Client: Which surface does my antibody Fv cover on its target, a thioredoxin family protein from the PVC group of bacteria?

Target sequence: MSKTYQIHVFGKPGCDKCHTLNGRLDDLLQEAEWADFEKLYHDLETENGLVEFCEAECLNPQRVPGFYISKANPATGEQEPLPNPQPGSAEAPGGASALYTWLGLQTDYSGAGRGVITPRMIEAVLRQAKAL

Starting Fv: VH: QVQLQQSGAELVKPGASVKISCKASGVTITFYAFNWVKQRPGKGLEWIGQIRTESGYTNYNGKFKGKATLTADKSSSTAYMQLSSLSSEDSAVYFCAREDLSNFYSGMDYWGQGTSVTVSS VL: DIQMTQTTSSLSASLGDRVTISCRASQDIGYEVNWYQQKPDGTVKLLIYYASRLQSGVPSRFSGSGSGTDYSLTISNLEQEDIATYFCQQDYSRTSTFGGGTKLEIK

The two are predicted to dock like this:
């Protein structure tokens, strides 16, 4: 039986930052605070992973790794992406690392983002998911 | 405007327990944590743990598991730290400090004045 | 646990000097470094967060820099009020840690 929330991660096998994000998520999801979340990894070098990536919309292939959060619809049981509450806003949590449409993060390789998705950034998004 | 006021100095005997309070006033943010920090005389700062007020969840430095217990009263914006089975090594100044959890980038932006705990026979 | 090392425990400088205090993490911490000032009376104040962002109300002579494992705090044009002990802190991990501190004295 799937968890209430799913974290849909997109990455590649040869990507050090992707391995780092996966490890950070695995460590965080051992905490009781995030017990309602599970991680789903989508490998962009597979056909199925690429399809999931294209269907996620808003994820930039030049900005991997990235992830979005989905929540189970209580009426249907189906996972539905959680919306970014302030799409395109400069005031949205995460700034340039924020996805446009969905609640989630992508890697910001500019000087501002410095190519980093930290455990603190992840937890801020998870906290927001539970408040939606 | 944000101010953290800690309870007064404590003089206690070995083996006893003590409970220190930290009251935040002027808080306008929804998601924040209280951090607790130990400083022995002439020594550096040592992080004890934190409690997140919105959820009640805690994290501890492993060294302080079983020694420190963190609680909070969200309605009064007050955090508590209980130290148990006190020994001379627990004699220190204990600080509380606030951390804004709404932002990606934050430090412990407001600190209490510190509470001196002296364990003596 | 992530260790934060400040190899210089004490540092002397003259008024007006430029002073740099170093901090090294035992692993990459993704700019999740904060810097604190503890005055001789014991009061503690946040100076810099996220490696380089200046906290509101802190004089612009304070700045932070670094990446990966190596970070530093710089004080330009040192003033008498800057006599203090300076601590770095990582909050990358859920178990935060401080460096050992660097005591700054005026010659």
């Amino acid at each position: 039986m799937s968890k209430t929330y799913q974290i849909h991660v997109f990455g590649k096998p040869g990507c050090d930052k992707c391995h780092t994000l996966n490890g950070r998520l695995d460590d965080l999801l051992q905490e009781a605070e995030w017990a309602d979340f599970e991680k789903l990894y989508h490998d962009l070098e597979t056909e199925n992973g690429l399809v999931e990536f294209c269907e996620a919309e808003c994820l930039n292939p030049q900005r991997v790794p990235g992830f979005y959060i989905s929540k189970a619809n209580p009426a249907t049981g189906e996972q539905e992406p959680l919306p970014n509450p302030q799409p395109g806003s400069a005031e949205a949590p995460g700034g340039a690392s924020a996805l446009y449409t969905w609640l989630g993060l992508q890697t910001d390789y500019s000087g501002a983002g410095r190519g980093v998705i930290t455990p603190r950034m992840i937890e801020a998004v998870l906290r927001q998911a539970k408040a939606l | 405007q944000v101010q953290l006021q800690q309870s007064g100095a404590e003089l206690v005997k070995p083996g006893a327990s003590v409970k220190i309070s930290c009251k935040a006033s002027g808080v306008t943010i929804t998601f924040y944590a209280f951090n607790w920090v130990k400083q022995r005389p002439g020594k550096g700062l040592e992080w004890i743990g934190q409690i997140r007020t919105e959820s009640g969840y805690t994290n501890y430095n492993g060294k302080f598991k079983g020694k420190a217990t963190l609680t909070a009263d969200k309605s009064s914006s007050t955090a508590y730290m209980q130290l148990s089975s006190l020994s001379s090594e627990d004699s220190a100044v204990y600080f509380c400090a606030r951390e804004d959890l709404s932002n990606f980038y934050s430090g412990m932006d407001y600190w209490g004045q510190g509470t001196s705990v002296t364990v003596s026979s | 646990d992530i260790q934060m090392t400040q190899t210089t425990s004490s540092l002397s400088a003259s008024l007006g000097d430029r002073v740099t205090i170093s901090c090294r993490a035992s692993q990459d911490i993704g700019y999740e470094v904060n810097w604190y000032q503890q005055k001789p009376d014991g009061t503690v104040k946040l100076l810099i967060y996220y490696a380089s962002r200046l906290q509101s109300g802190v004089p612009s002579r304070f700045s932070g820099s670094g990446s990966g494992t190596d970070y530093s705090l710089t004080i330009s044009n040192l003033e008498q009020e800057d006599i203090a002990t300076y601590f770095c802190q990582q909050d990358y991990s859920r178990t935060s840690t401080f460096g050992g501190g660097t005591k700054l004295e005026i010659k």

Consultant: Numbering each chain sequentially, it covers a helical stretch of the target from Arg120 to Ala131, the preceding loop with Arg114, Val116 and Thr118, and a neighbouring patch with Arg24, Glu31 and Glu33. The structures and binding changes we discuss are all computed, not measured. Each variant is compared with the baseline, the best design up to that point.

Client: Would the light-chain G30E variant be predicted to bind more weakly than the starting design, or more strongly?

Consultant: More strongly, the prediction says. Gly30 in CDR-L1 only grazes the target's Val116 and Thr118. Glutamate packs against both and forms a salt bridge with the target's Arg24. Elsewhere, heavy-chain Phe104 gains contact with target Val125, while light-chain Tyr31 loses Val116. The gain plausibly comes from placing an acid within reach of an arginine where there was no side chain. G30E joins the baseline.

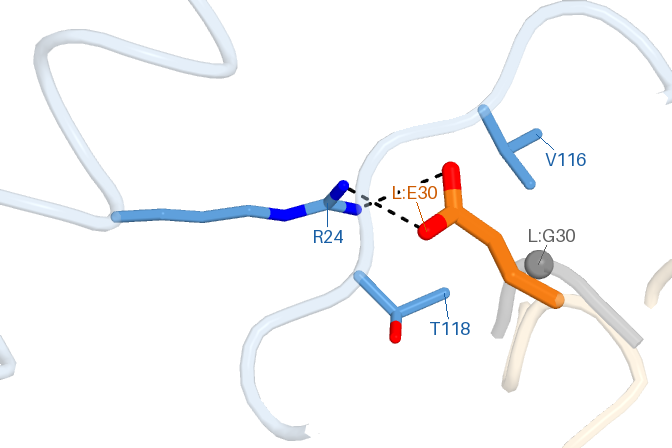
Light-chain G30E beside target Arg24, Val116 and Thr118, with the old residue gray, the new one orange and the target's residues blue. Throughout, dashed lines are the polar contacts of just the one model drawn; the description keeps to bonds found in a majority of the models.

Client: Would light-chain D91E be expected to raise or lower binding?

Consultant: Neither; it is expected to leave binding unchanged. Asp91 in CDR-L3 packs against the target's Arg120 and makes a salt bridge with it. The longer glutamate loses the packing but keeps the charge pairing, which seems to be what matters. The baseline keeps aspartate.

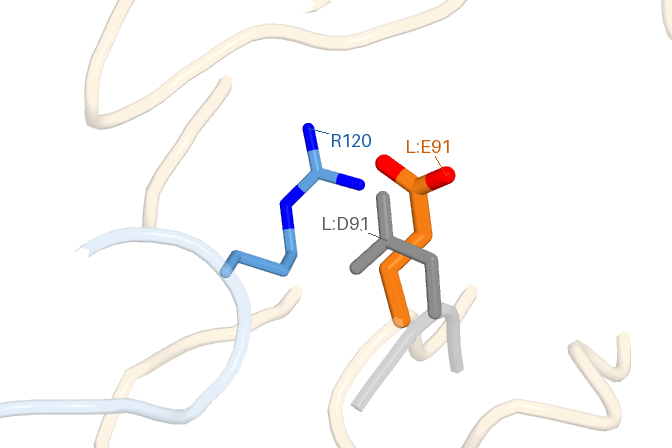
Light-chain D91E with target Arg120.

Client: True or false: the heavy-chain F104L variant is predicted to bind less tightly than the baseline.

Consultant: False; it is predicted to bind more tightly. Phe104 in CDR-H3 spreads over the target's Pro93, Gly94, Leu105, Met121, Ala124 and Val125. Leucine retains only Leu105 and Met121, but heavy-chain Tyr105 now rests on Met121 too, and light-chain Tyr31 regains target Val116. A smaller hydrophobic side chain may let its neighbours settle better, even though it touches less itself. F104L is carried forward.

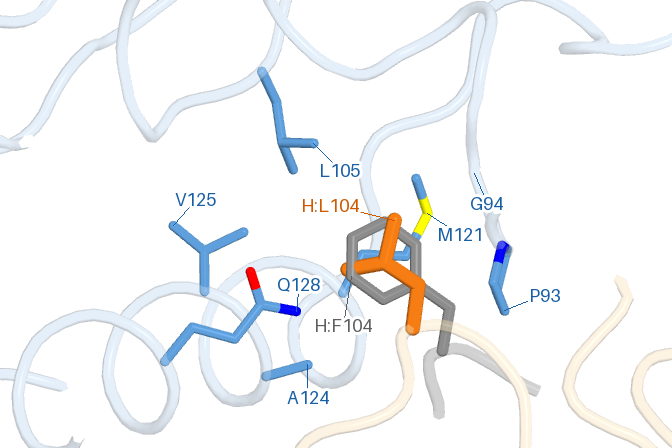
Heavy-chain F104L among target Pro93, Gly94, Leu105, Met121, Ala124 and Val125.

Client: Does modelled binding rise after light-chain Y50N?

Consultant: Yes, it is predicted to rise. Tyr50 in CDR-L2 merely brushes the target's Arg114, Val116 and Met121. Asparagine hydrogen-bonds to Arg114, including through a backbone interaction. Light-chain Arg53 also gains a hydrogen bond to the backbone of target Ala112, although it comes close to the like charge of Arg114. A compact amide seems to suit this loop better than a loosely placed ring. Y50N enters the baseline.

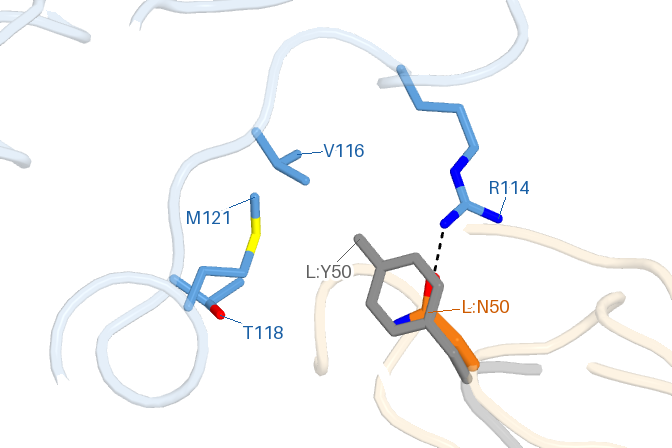
Light-chain Y50N near target Arg114, Val116, Thr118 and Met121.

Client: Does light-chain E32K improve complementarity at the interface?

Consultant: No, predicted binding worsens sharply. Glu32 in CDR-L1 hydrogen-bonds to the target's Thr118 and packs against Thr118 and Arg120. Lysine keeps only the Thr118 packing, and the antibody shifts on the target. Heavy-chain Arg52 loses its salt bridge to target Glu33, and heavy-chain Phe31 and Leu101 come off target Arg127. New contacts, from Phe31 to target Pro85 and Gln128 and from Arg52 to Arg127, do not make up for it. A positive charge beside Arg120 is the likely cause. Glu32 stays.

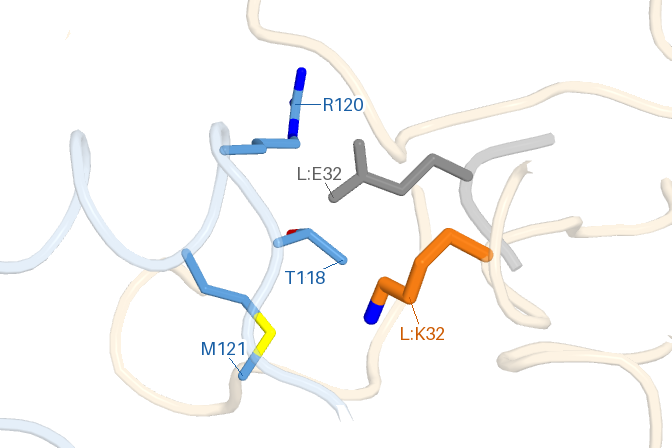
Light-chain E32K with target Thr118, Arg120 and Met121.

Client: Is light-chain S52D expected to make the antibody less effective at binding?

Consultant: Yes, less effective, according to the prediction. Ser52 in CDR-L2 has only slight contact with the target's Arg114 in the baseline, whereas aspartate forms a salt bridge with it. That looks favorable, so the contacts do not explain the loss. Charged groups pay a price for shedding water, which a salt bridge may not repay. Serine is retained.

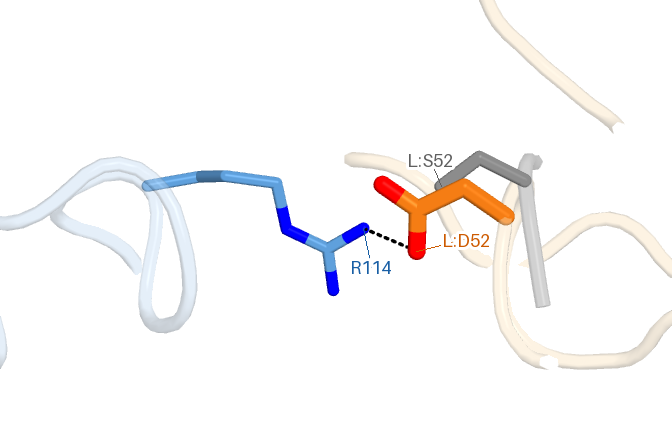
Light-chain S52D next to target Arg114.

Client: Would heavy-chain S106H be predicted to give weaker binding or stronger?

Consultant: Probably neither; the two come out roughly equal. Ser106 in CDR-H3 hydrogen-bonds to the target's Arg120, and so does histidine. The larger side chain appears to fit without adding anything, so the baseline is unchanged.

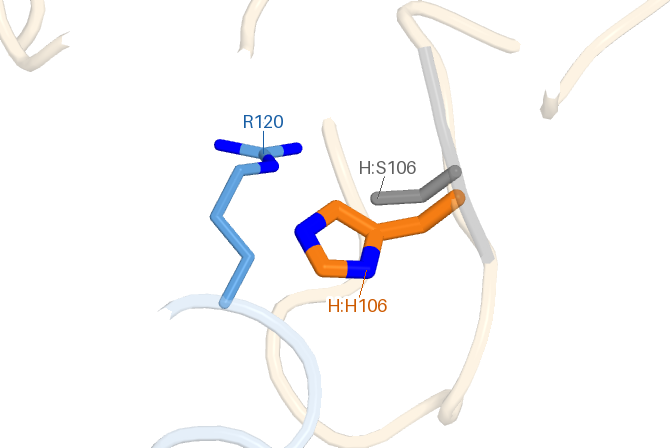
Heavy-chain S106H with target Arg120.

Client: Is light-chain R94K expected to raise or lower binding?

Consultant: Neither, most likely. Arg94 in CDR-L3 forms salt bridges with the target's Glu31 and Glu123, and lysine reproduces them. Either long, positive side chain seems to serve this acidic spot. Arginine remains in place.

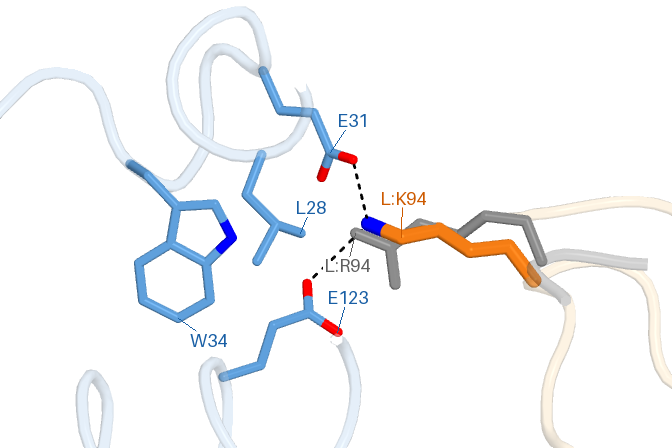
Light-chain R94K near target Leu28, Glu31, Trp34 and Glu123.

Client: True or false: light-chain D91E, made on the current baseline, is predicted to bind less tightly.

Consultant: False; modelled binding is again roughly equal. This time glutamate keeps both the packing and the salt bridge that aspartate makes with the target's Arg120. The matching result in both backgrounds suggests that the acid's length matters little here. Asp91 stays.

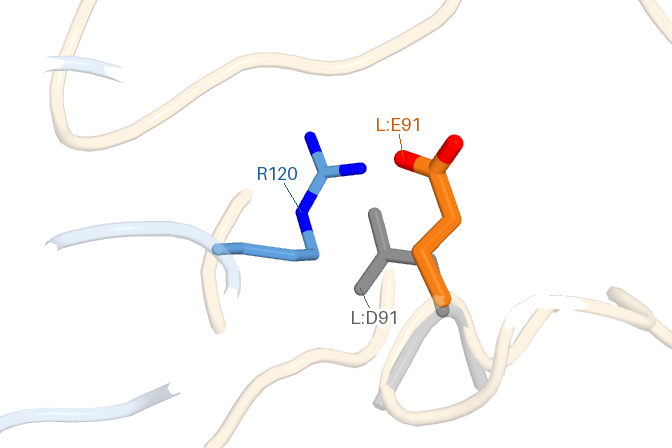
Light-chain D91E in the updated baseline, with target Arg120.

Client: Does computed binding go up with light-chain Y31W?

Consultant: No, it is predicted to stay flat. Tyr31 in CDR-L1 lies against the target's Arg114 and Val116. Tryptophan covers the same residues and finds no new partner for its larger ring. The baseline keeps tyrosine.

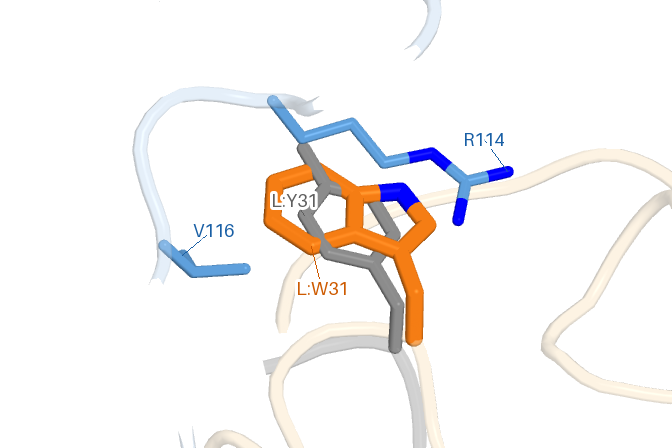
Light-chain Y31W against target Arg114 and Val116.

Client: Does heavy-chain F31Y improve the fit to the target?

Consultant: No, computed binding is essentially unchanged. Phe31 in CDR-H1 packs against the target's Arg127 and Ala131. Tyrosine keeps Arg127 and lets go of Ala131, and its hydroxyl gains no hydrogen bond to the target. The ring lying on the arginine may be the more useful contact. The mutation is not kept.

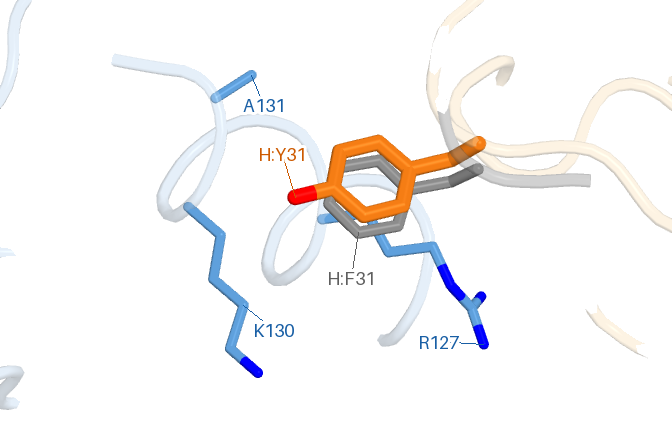
Heavy-chain F31Y beside target Arg127, Lys130 and Ala131.

Client: Is heavy-chain Y57F predicted to leave the antibody a less effective binder?

Consultant: No; it is expected to be equally effective. Tyr57 in CDR-H2 rests on the target's Ala32 and Glu33, and phenylalanine does the same. The ring appears to supply the contact, with little help from the hydroxyl. We continue with tyrosine.

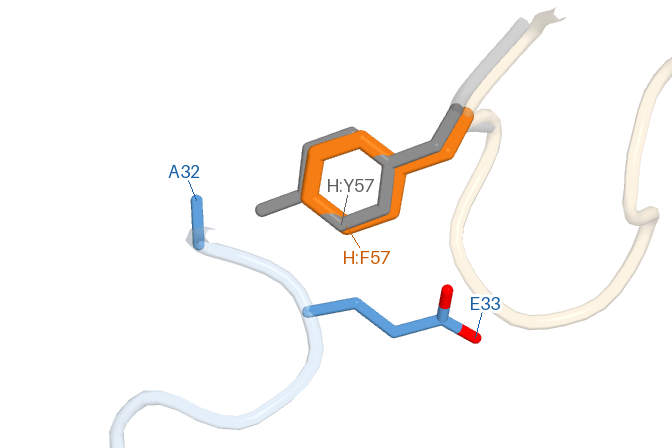
Heavy-chain Y57F with target Ala32 and Glu33.

Client: Would the heavy-chain E99D variant be expected to bind more weakly than the baseline, or more strongly?

Consultant: Probably about the same. Glu99 in CDR-H3 forms a salt bridge with the target's Arg120, and the shorter aspartate still reaches it. As at light-chain position 91, this flexible arginine seems to accept either acid. Glu99 is retained.

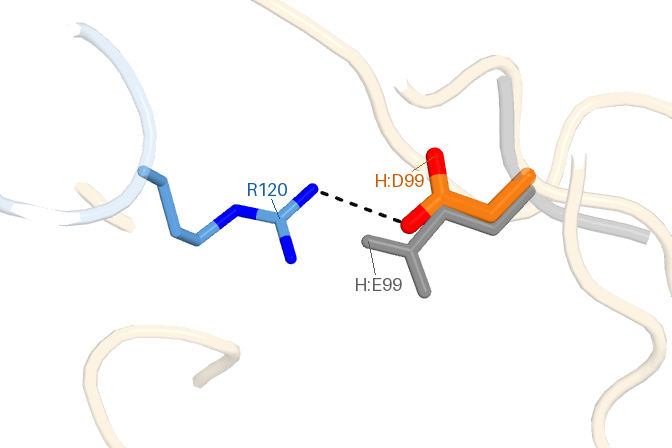
Heavy-chain E99D with target Arg120.

Client: Relative to the baseline, would light-chain N50K be predicted to raise or lower binding?

Consultant: It is predicted to lower it, and by a large margin. Asn50's hydrogen bonding to the target's Arg114 disappears, and lysine only skims target Thr118 and Met121. Other links go too: heavy-chain Tyr105 to Met121, heavy-chain Ser106 to target Arg120, and light-chain Arg53 to the backbone of target Ala112. A long, positive side chain probably sits badly near these arginines and unsettles its neighbours. Of tyrosine, asparagine and lysine, the small neutral amide fares best, and it stays.

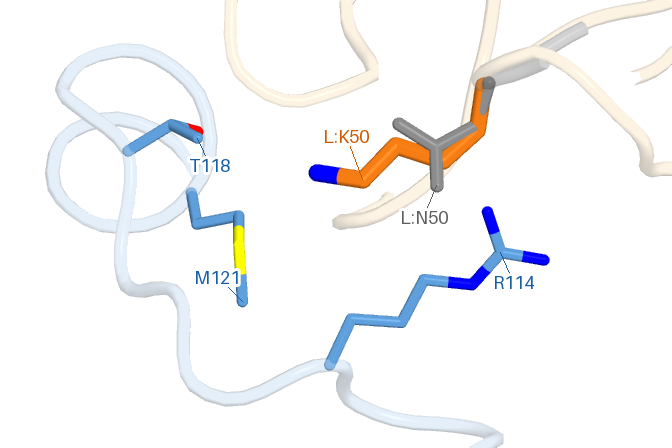
Light-chain N50K near target Arg114, Thr118 and Met121.

Client: True or false: the light-chain R94T variant is expected to bind less tightly than the baseline.

Consultant: True, it is predicted to bind less tightly. Arg94's salt bridges to the target's Glu31 and Glu123 are lost, and the short, neutral threonine makes no lasting contact with the target. Since lysine is tolerated, the position seems to need positive charge with enough reach. The baseline keeps arginine.

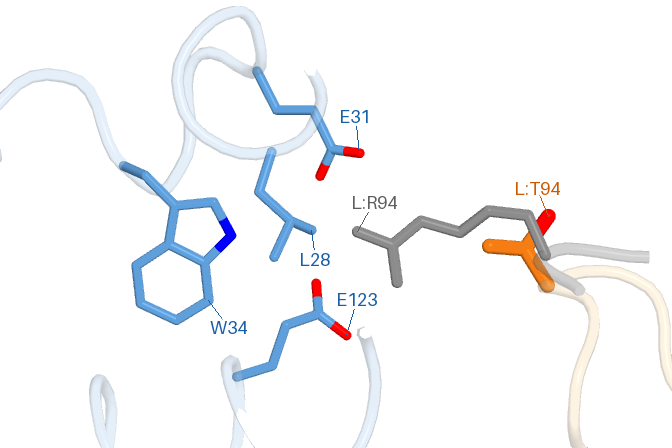
Light-chain R94T with target Leu28, Glu31, Trp34 and Glu123.

Client: Does modelled binding rise after heavy-chain T53L?

Consultant: No, it stays flat in the prediction. Neither threonine nor leucine at this CDR-H2 position makes persistent contact with the target, so the added hydrophobic surface presumably has nothing to pack against. The mutation is left out.

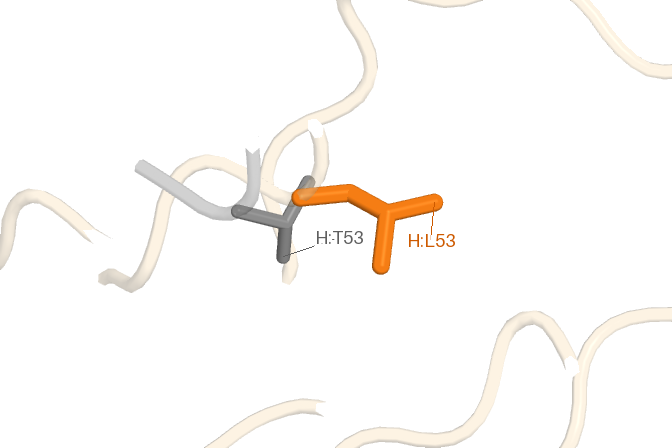
Heavy-chain T53L, with no target residue close enough to be drawn.

Client: Which design comes out best overall?

Consultant: The one combining light-chain G30E+Y50N with heavy-chain F104L. It is predicted to bind far better than the starting Fv, and its modelled interface is a confident one.

Final Fv: VH: QVQLQQSGAELVKPGASVKISCKASGVTITFYAFNWVKQRPGKGLEWIGQIRTESGYTNYNGKFKGKATLTADKSSSTAYMQLSSLSSEDSAVYFCAREDLSNLYSGMDYWGQGTSVTVSS VL: DIQMTQTTSSLSASLGDRVTISCRASQDIEYEVNWYQQKPDGTVKLLIYNASRLQSGVPSRFSGSGSGTDYSLTISNLEQEDIATYFCQQDYSRTSTFGGGTKLEIK

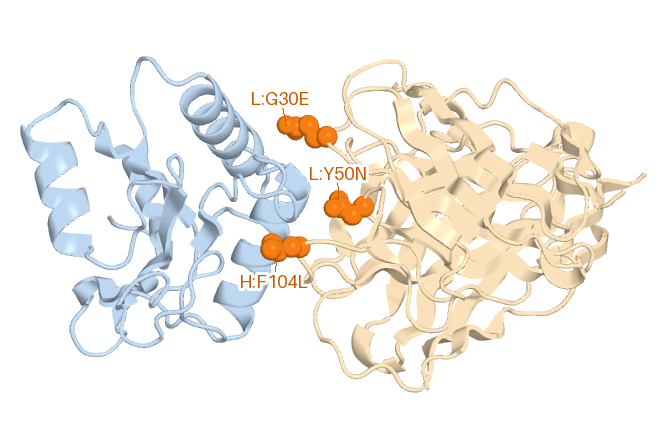
The whole final complex, with the target pale blue, the antibody pale orange and the side chains that differ from the start as orange spheres.

Client: What does this target want from a binder?

Consultant: The predictions favor acidic and polar groups around its arginines. Target Arg120 is met by light-chain Glu32 and Asp91 and heavy-chain Glu99 and Ser106, and either acid serves at 91 or 99. Glutamate at light-chain 30 pairs with target Arg24, while a small neutral amide at light-chain 50 suits target Arg114. The target's acidic spots take the opposite charge: arginine or lysine at light-chain 94 for Glu31 and Glu123, with heavy-chain Arg52 paired to Glu33.

For packing, the predictions favor leucine over phenylalanine at heavy-chain 104, against target Leu105 and Met121. Aromatic rings at light-chain 31 and heavy-chain 31 and 57 cover the surrounding surface, and the ring swaps there make little difference.

Above all, the predictions argue against lysine at light-chain 32 or 50, close to the target's arginines. They also disfavor a short, neutral residue at light-chain 94, and aspartate at light-chain 52, where even a new salt bridge comes with weaker predicted binding.